Q: The target is a MAGE domain-containing protein from Laurasiatheria.

Target sequence: MPTIGLLMILLRLIFMKGNSIKETEIWDFLRRLGVHPTKKHLVFRDPKKLITEDVVRQRYLDYWCILHTEPVDYKLQWGPRSNLETSKMKVLKFMAKIYNQDPKDWPAQYREALADEEARARPQPVGPTPATAPASTPSPVS

Starting binder sequence: SLMEKLKDLKLDVEALMIKIHMSKNNPEYIEYYGPGLEKERKKYKKELKELLKEAKKENDKEVIKQVKKLLKIVQ

Predicted complex (target, then binder):
């Protein structure tokens, strides 16, 4: 099933938009691929359900309501499973392959992807104790 | 406006490159997209060149930079 291909397209779209994206922007892009929220699709069957329910349930994407919008709109971001199973660098390399380009051709995203790789490799920068301000933590147990 | 034309054209080019990729990996899509994809590529390339000319005329450095990047992608 090409579900993995669609997920990679969505993860790329989210990354390129600053790590979150409005649902309306996703559908504006996907319609250029023939993928519509209100139509059955030969390959993806029910794209609305796939994107807003199935991959969200599987923890690949986070999906939440934007407060005080009319009509109601939603945002999507990378879910914890996507952060574990892939990375900004892997998504950028996938995008570069599609465009027959080098990941460095997107300098800002390339620098962010490198920083992401470095952060994933680093030990916690906080010292050996978990409590950095141990005695002054205000407890409301008065 | 030049920025609005850029935003729409950028999405069209990005979608085009995905369709080209899909066509390489799925023979059913070669028949649907094949002749149309080259026509789209030439169309968007032409529109990008026109937009570049307009952006240079108005000295819009941001639009110039992004159009040049898209021209490299669609080449």
């Amino acid at each position: 099933m090409p579900t993995i291909g669609l997920l990679m397209i969505l993860l790329r779209l989210i990354f390129m938009k600053g790590n979150s994206i409005k649902e309306t922007e996703i559908w504006d892009f996907l319609r250029r691929l023939g993928v519509h929220p209100t139509k059955k699709h030969l390959v993806f069957r029910d794209p609305k359900k796939l994107i807003t329910e199935d991959v969200v349930r599987q923890r690949y994407l986070d999906y939440w309501c934007i407060l005080h919008t009319e009509p109601v709109d939603y945002k999507l971001q990378w879910g914890p499973r996507s952060n574990l199973e892939t990375s900004k660098m892997k998504v950028l390399k996938f995008m570069a392959k599609i465009y027959n380009q080098d990941p460095k051709d997107w300098p800002a995203q390339y620098r962010e992807a490198l920083a992401d790789e470095e952060a994933r490799a680093r030990p916690q920068p906080v010292g050996p104790t978990p409590a950095t301000a141990p005695a002054s933590t205000p407890s409301p147990v008065s | 406006s030049l920025m609005e034309k850029l935003k729409d054209l950028k999405l069209d080019v990005e979608a085009l490159m995905i369709k080209i990729h899909m066509s390489k990996n799925n023979p059913e899509y070669i028949e649907y997209y094949g002749p149309g994809l080259e026509k789209e590529r030439k169309k968007y390339k032409k529109e990008l060149k026109e937009l570049l000319k307009e952006a240079k005329k108005e000295n819009d450095k941001e639009v110039i930079k992004q159009v040049k990047k898209l021209l490299k992608i669609v080449q």

A: All structures and binding outcomes here are computed predictions, not measurements.

Q: The first trial makes Glu14→Gln and Lys72→Arg in the binder. Glu14 forms a salt bridge with target Arg12 and rests against target Phe29 and Tyr99, while Lys72 grazes target Gln101. Tell me if this compromises modelled binding.

A: No, predicted binding is intact. Gln14 hydrogen-bonds to target Arg12 and keeps the aromatic contacts, while Arg72 finds no steady partner. A neutral polar group can apparently replace the charge. The starting design remains the parent, the best so far.

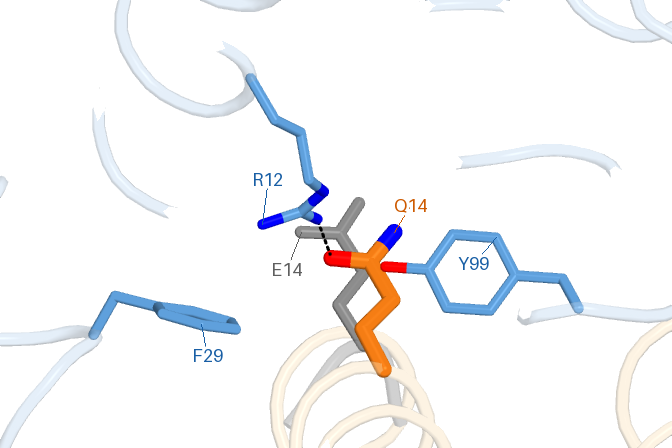
Glu14→Gln beside target Arg12, Phe29 and Tyr99, with the old side chain gray, the new one orange and target residues blue. In every panel, a dashed line is a polar contact in that particular model; the text follows the consensus of the predictions, so the two can differ.

Q: Categorise the predicted effect of Glu14→Tyr with Lys72→Tyr, at those same positions: affinity-enhancing, affinity-reducing or affinity-neutral.

A: Affinity-reducing, by prediction. Tyr14 keeps only target Tyr99, which binder Ile73 stops touching, and Tyr72 just brushes target Asn100 and Gln101. The ring may fit poorly between target Arg12 and Phe29.

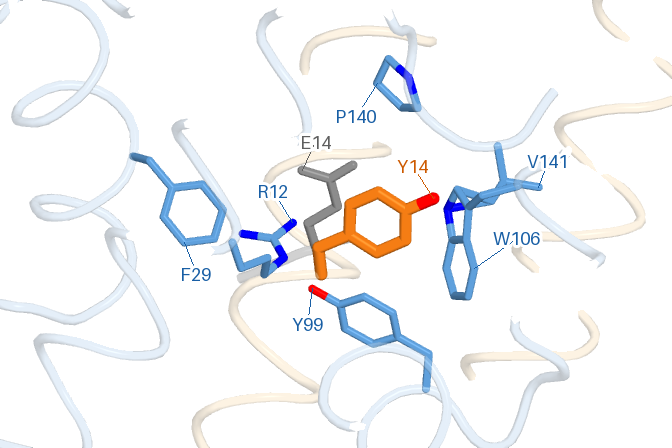
Glu14→Tyr with target Arg12, Phe29, Tyr99 and Trp106.

Q: Binder Ile18 lies against target Ile9, Phe29, Leu33 and Ile98. Relative to the parent, would Ile18→Phe with Glu14→Thr be expected to raise or lower binding?

A: Neither; it would likely leave predicted binding unchanged. Phe18 trades target Leu33 for Phe94. Thr14 loses the salt bridge but keeps its aromatic neighbours and hydrogen-bonds to target Tyr99. The hydrophobic patch seems to have room for a ring.

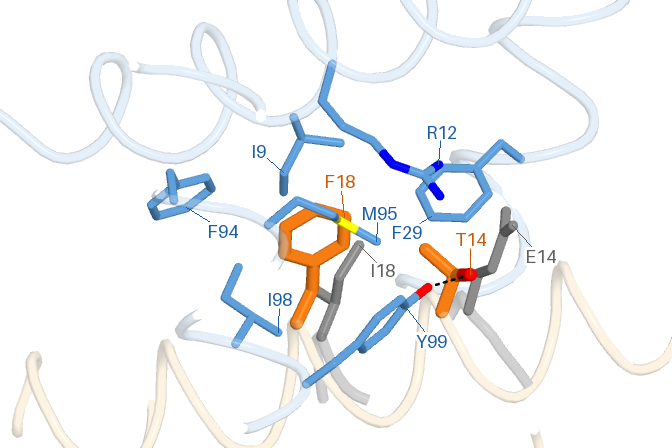
Ile18→Phe and Glu14→Thr among target Ile9, Arg12, Phe29, Phe94, Ile98 and Tyr99.

Q: Binder Ala15 sits against target Phe29 and Arg32, and binder Met17 against target Tyr99. Could Glu14→Gln, Ala15→Val, Met17→Ala and Ile18→Val weaken the interaction?

A: Yes, they are predicted to weaken it. Val15 adds target Leu33 and binder His21 reaches target Phe94, but Val18 loses target Phe29 and Ile98. Gln14 and Ala17 touch only target Tyr99. Binder Asp8 loses its salt bridge to target Arg32, and binder Ile73 leaves target Gln101. Thinner hydrophobic packing is a plausible cause.

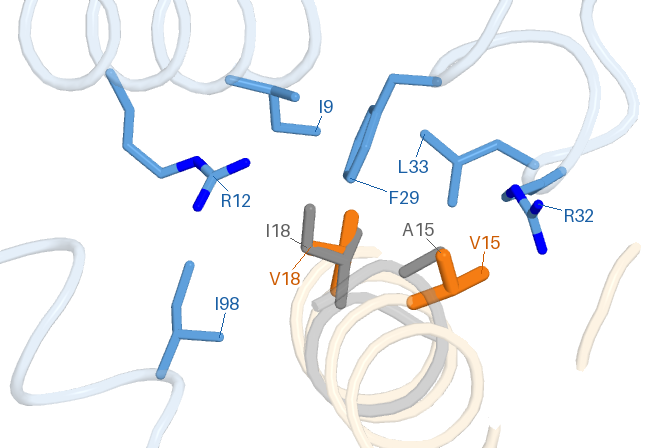
Ile18→Val and Ala15→Val near target Ile9, Phe29, Arg32, Leu33 and Ile98.

Q: Determine whether computed binding rises after Glu14→Ile and Met17→Ser, which replace two of target Tyr99's neighbours.

A: No, predicted binding falls. Both still touch Tyr99, and Ile14 keeps target Phe29, but it offers target Arg12 no polar partner. Binder Ile18 also loses target Ile98, and binder Ile73 loses Tyr99, suggesting looser packing.

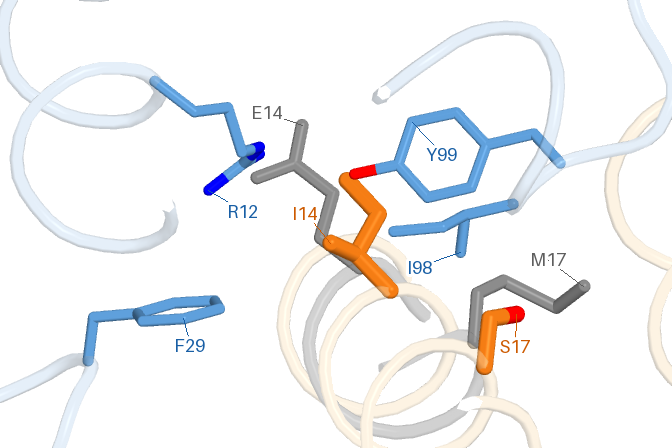
Glu14→Ile and Met17→Ser beside target Arg12, Phe29, Ile98 and Tyr99.

Q: Binder Leu11, like Ala15, contacts target Phe29 and Arg32, and binder His21 contacts target Ile98. If Leu11→Glu, Glu14→Ala, Ala15→Lys and His21→Tyr went in, would the complex be more or less stable?

A: Much less stable, in the prediction. No reliable binding pose emerges, so new contacts cannot be read. Placing charges against target Phe29 is a likely problem.

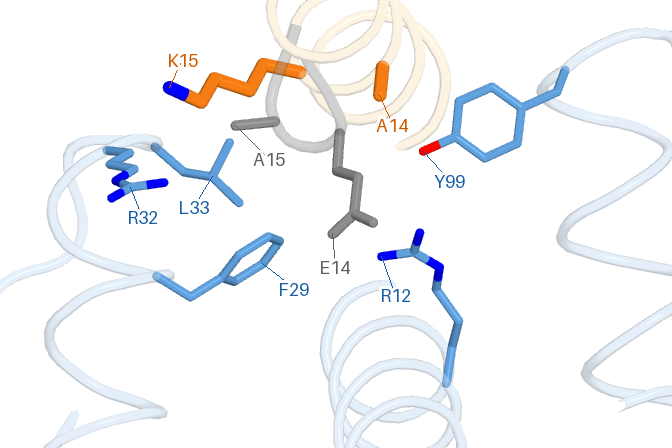
Ala15→Lys and Glu14→Ala with target Arg12, Phe29, Arg32, Leu33 and Tyr99.

Q: Binder Asp12 forms a salt bridge with target Arg32, which Ala15 also touches. Tell me if Asp12→Glu with Ala15→Val is predicted to compromise binding.

A: Yes, modelled binding is compromised. Glu12 hardly meets Arg32 despite keeping the charge. Val15 adds target Leu33, but binder Ile73 loses target Tyr99. Either the longer acid misplaces its charge or valine nudges the helix, or both.

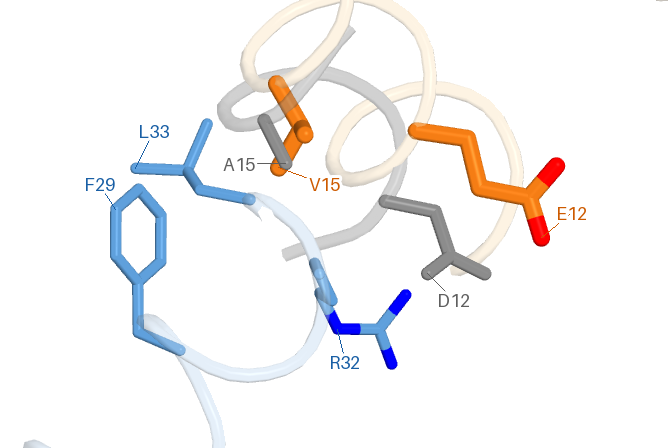
Ala15→Val and Asp12→Glu beside target Phe29, Arg32 and Leu33.

Q: Binder Tyr29 leans on target Val43. Categorise the expected effect on affinity of Tyr29→Ile together with Asp12→Gly, Met17→Leu and Lys72→Gln.

A: Predicted to be affinity-reducing. Ile29 keeps target Val43, Leu17 adds target Ile98, and binder Glu14 gains a hydrogen bond to target Tyr99. However, Gly12 cannot form the salt bridge, Gln72 has no steady contact, binder Ala15 loses target Phe29, and binder Lys69 loses its hydrogen bond to target Asp105. The missing acid may matter, and glycine also tends to destabilise helices.

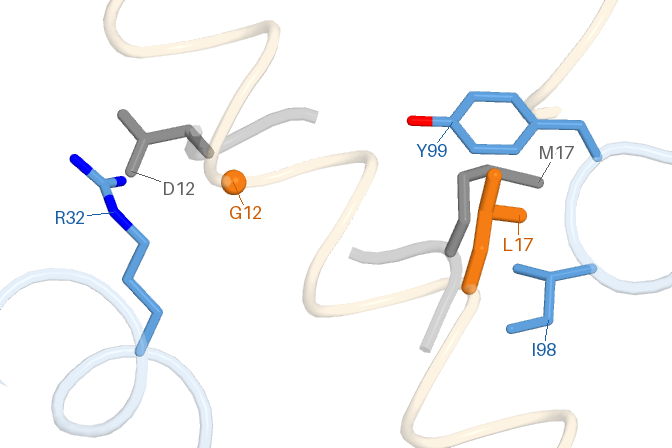
Met17→Leu and Asp12→Gly with target Arg32, Ile98 and Tyr99.

Q: In the parent, Lys69 bonds to the backbone of target Asp105 and rests on target Trp106. Would Asp12→Glu, Ala15→Gln, Lys69→Glu and Lys72→Gly be expected to raise or lower binding?

A: Lower it sharply, by prediction. The variant has no dependable pose. Glutamine may be too large for alanine's place against target Phe29 and Arg32, though the other substitutions could contribute.

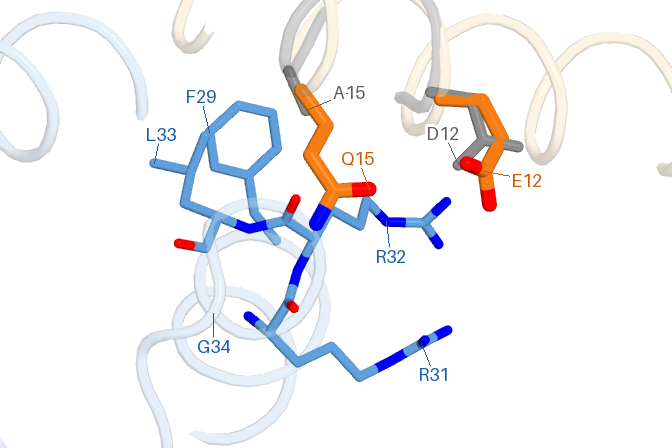
Ala15→Gln and Asp12→Glu, laid onto the parent's pose, near target Phe29, Arg32 and Leu33.

Q: Binder Ile73 contacts target Tyr99 and Gln101, and binder His21 contacts target Ile98. Could His21→Tyr with Ile73→Thr weaken the interaction?

A: Unlikely; it is expected to stay similar. Tyr21 adds target Phe94. Thr73 stays against target Tyr99 and hydrogen-bonds to its backbone and to target Asn100 and Gln101, while binder Lys69 also reaches Gln101. The new bonds may merely replace bonds to water.

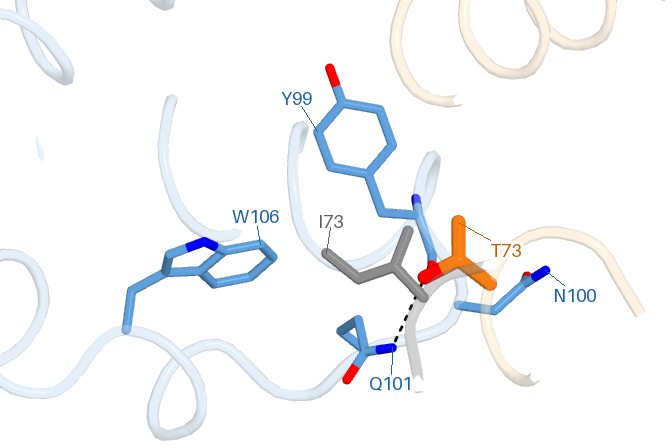
Ile73→Thr beside target Tyr99, Asn100, Gln101 and Trp106.

Q: Ala15 and Ile18 both touch target Phe29. Determine whether modelled binding rises after Ala15→Ile and Ile18→Val.

A: No, it is predicted to fall steeply, with no credible pose. Adding bulk at one position and trimming the other evidently does not balance out, perhaps because Ile15 holds the helix off the target.

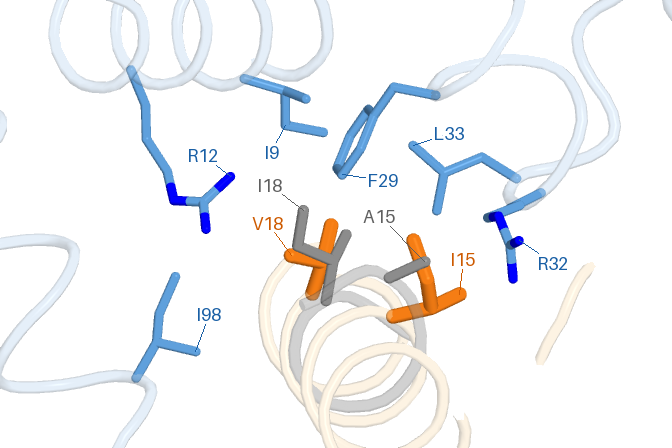
Ile18→Val and Ala15→Ile among target Ile9, Phe29, Arg32, Leu33 and Ile98.

Q: Binder Lys19 skims target Arg32 and Leu33, while Leu11 lies on target Phe29 and Arg32. With Leu11→Glu and Lys19→Tyr, would the complex be more or less stable?

A: Far less stable, as computed, and the pose is uncertain. Both variants carrying Glu11 fare this way, suggesting that target Phe29 needs nonpolar cover, although that substitution never appears alone.

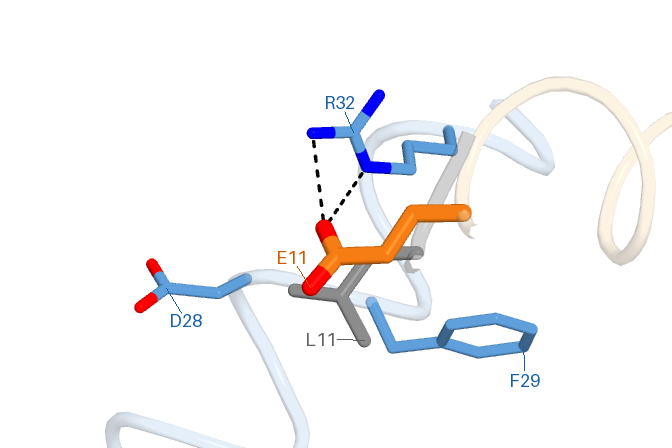
Leu11→Glu beside target Asp28, Phe29 and Arg32.

Q: Binder Tyr33 lightly touches target Leu33, and Lys69 contacts target Asp105 and Trp106. Tell me if Tyr33→Leu with Lys69→Val compromises predicted binding.

A: No, binding is expected to hold. The binder's new Leu33 has no steady contact, and Val69 only brushes target Gln101. The lysine's contacts therefore look dispensable.

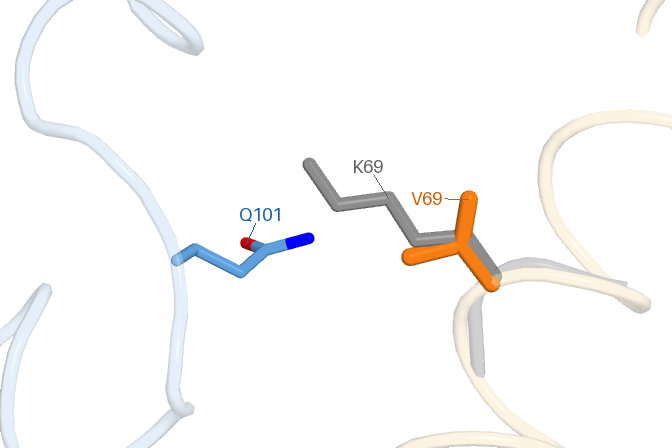
Lys69→Val near target Gln101, with the old binder laid onto the new pose.

Q: Categorise the computed effect on affinity of Ala15→Met, facing target Phe29 and Arg32, with Met17→Trp, facing target Tyr99.

A: Strongly affinity-reducing, by prediction. No convincing pose remains. Both side chains grow, so crowding is a reasonable inference, even though both are hydrophobic.

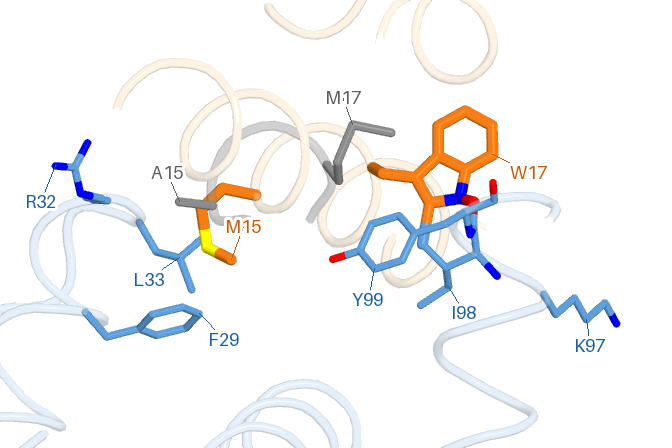
Ala15→Met and Met17→Trp with target Phe29, Arg32, Leu33, Ile98 and Tyr99.

Q: Glu14 pairs with target Arg12, and Ala15 adjoins target Arg32. Would Glu14→Asp with Ala15→Asp be predicted to raise or lower binding relative to the parent?

A: They are expected to lower it greatly, leaving no trustworthy pose. Despite the nearby arginines, Asp15 would probably bury a charge against target Phe29, and Asp14 may fall short of Arg12.

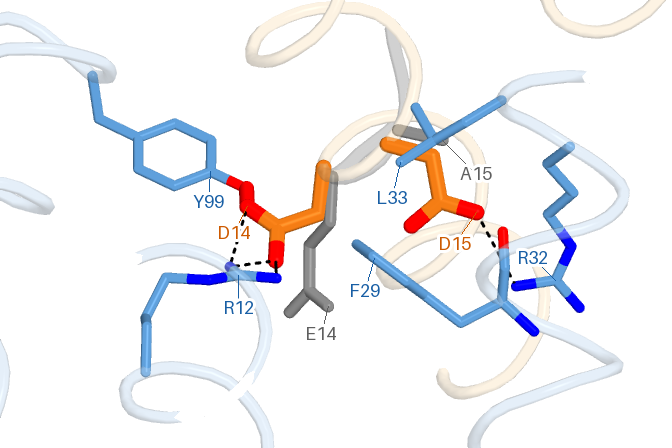
Glu14→Asp and Ala15→Asp near target Arg12, Phe29, Arg32 and Tyr99.

Q: Could Ala15→Thr, against target Phe29 and Arg32, and Lys72→Tyr, near target Gln101, weaken the interaction?

A: Yes, they weaken the modelled interaction. Thr15 keeps only Arg32, and Tyr72 grazes target Asn100. Binder Asp8 loses its salt bridge, binder Glu14 loses target Phe29, and binder Ile18 loses target Ile98. Losses spread along the helix suggest that even threonine disturbs its seating.

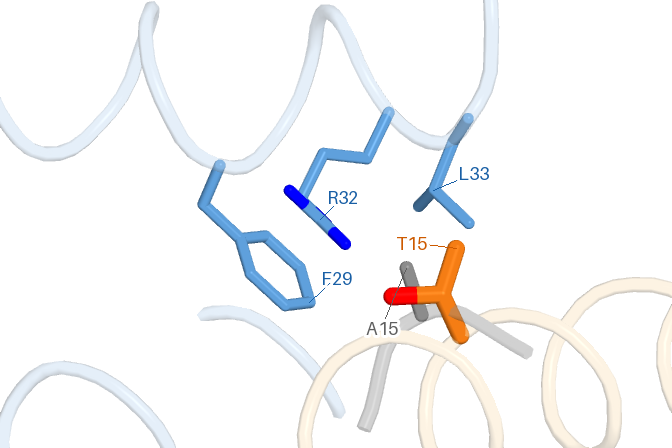
Ala15→Thr beside target Phe29, Arg32 and Leu33.

Q: Binder Ile30 has no steady target contact, and Ile73 touches target Tyr99 and Gln101. Determine whether computed binding rises after Ile30→Glu and Ile73→Phe.

A: Yes, predicted binding rises, and this variant becomes the parent. Phe73 keeps the same partners, Glu30 stays clear of the target, and binder Lys69 loses its hydrogen bond to target Asp105. The broader ring may cover Tyr99 better, but the contacts do not settle which substitution helps.

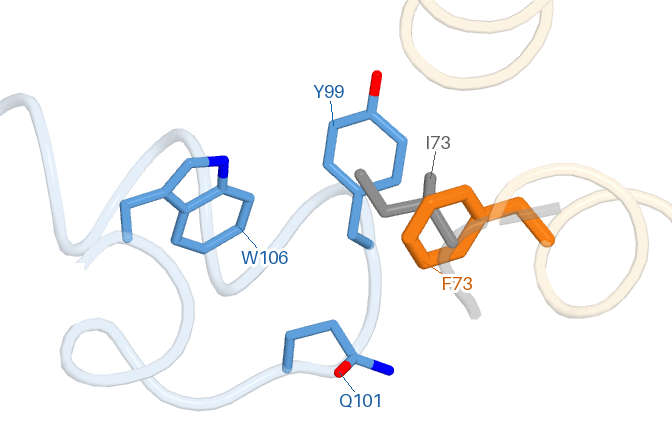
Ile73→Phe beside target Tyr99, Gln101 and Trp106.

Q: Binder Asp8 holds target Arg32 through a salt bridge and a backbone hydrogen bond, while binder Asn25, Asn26 and Glu31 make no steady contact. If Asp8→Glu, Asn25→Gln, Asn26→Asp and Glu31→Lys went into this parent, would the complex be more or less stable?

A: More stable, by prediction, so all are carried forward. Glu8 keeps its bonds to target Arg32 and adds a salt bridge to target Arg31, though it approaches the like charge of target Asp28. Asp26 brushes target Met1 and Pro2, while Gln25 and Lys31 remain unengaged. Binder Met22 gains target Gly5 and Phe94, binder Glu28 gains target Pro2, and binder Tyr29 leaves target Val43. The acid's longer reach and the shifted packing could both contribute.

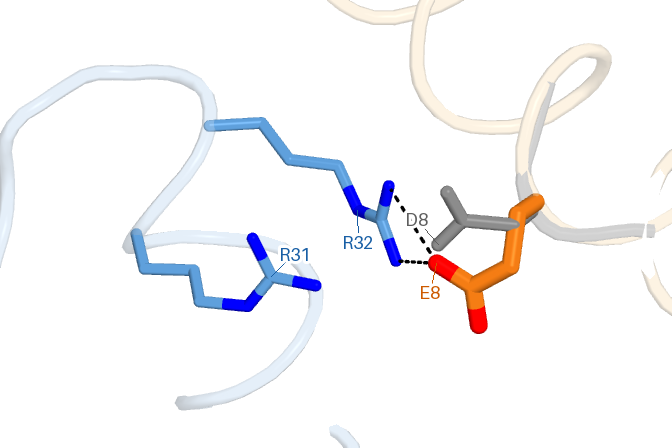
Asp8→Glu with target Arg31 and Arg32.

Q: Which design is best overall?

A: That last variant, which has a confidently predicted interface. It differs from the start by Asp8→Glu, Asn25→Gln, Asn26→Asp, Ile30→Glu, Glu31→Lys and Ile73→Phe.

Final sequence: SLMEKLKELKLDVEALMIKIHMSKQDPEYEKYYGPGLEKERKKYKKELKELLKEAKKENDKEVIKQVKKLLKFVQ

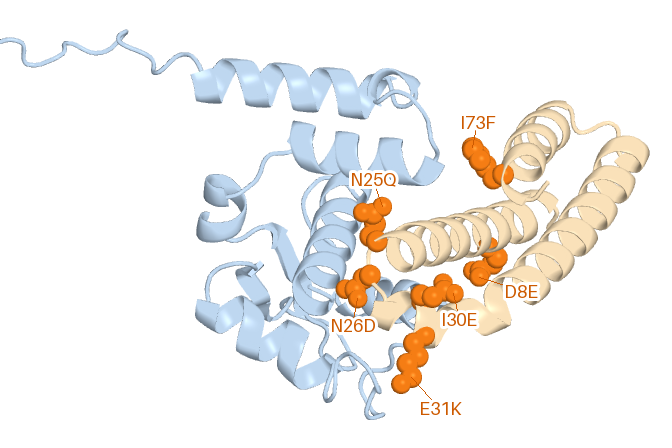
The whole final complex, with the target pale blue, the binder pale orange and side chains that differ from the start as orange spheres.

Q: What does this target want from a binder?

A: The predictions favor a first helix seated closely on the hydrophobic patch of target Ile9, Phe29, Ile98 and Tyr99. On the binder, that means nonpolar Leu11, small Ala15, Met17, and a sizeable hydrophobic residue at 18, where isoleucine serves and phenylalanine is tolerated.

Around that patch, they favor binder Glu8 and Asp12 facing the target's Arg31 and Arg32 region. Binder position 14 suits a hydrogen-bonding side chain: glutamate pairs with target Arg12, and glutamine or threonine can be tolerated. Binder Phe73 against target Tyr99 accompanies a predicted gain. In the final model, binder Met22, Tyr29 and Tyr32 extend the interface to target Phe94, Pro2 and His41, respectively, while binder Lys69 and Lys72 appear to matter little.

Since substitutions always come in groups, individual roles remain inferences. The clearest warning is against enlarging Ala15, as every variant that does so is predicted to bind worse. The predictions also disfavor a charge at binder position 11, replacing Asp12, putting tyrosine or isoleucine at 14, and shrinking Met17 or Ile18.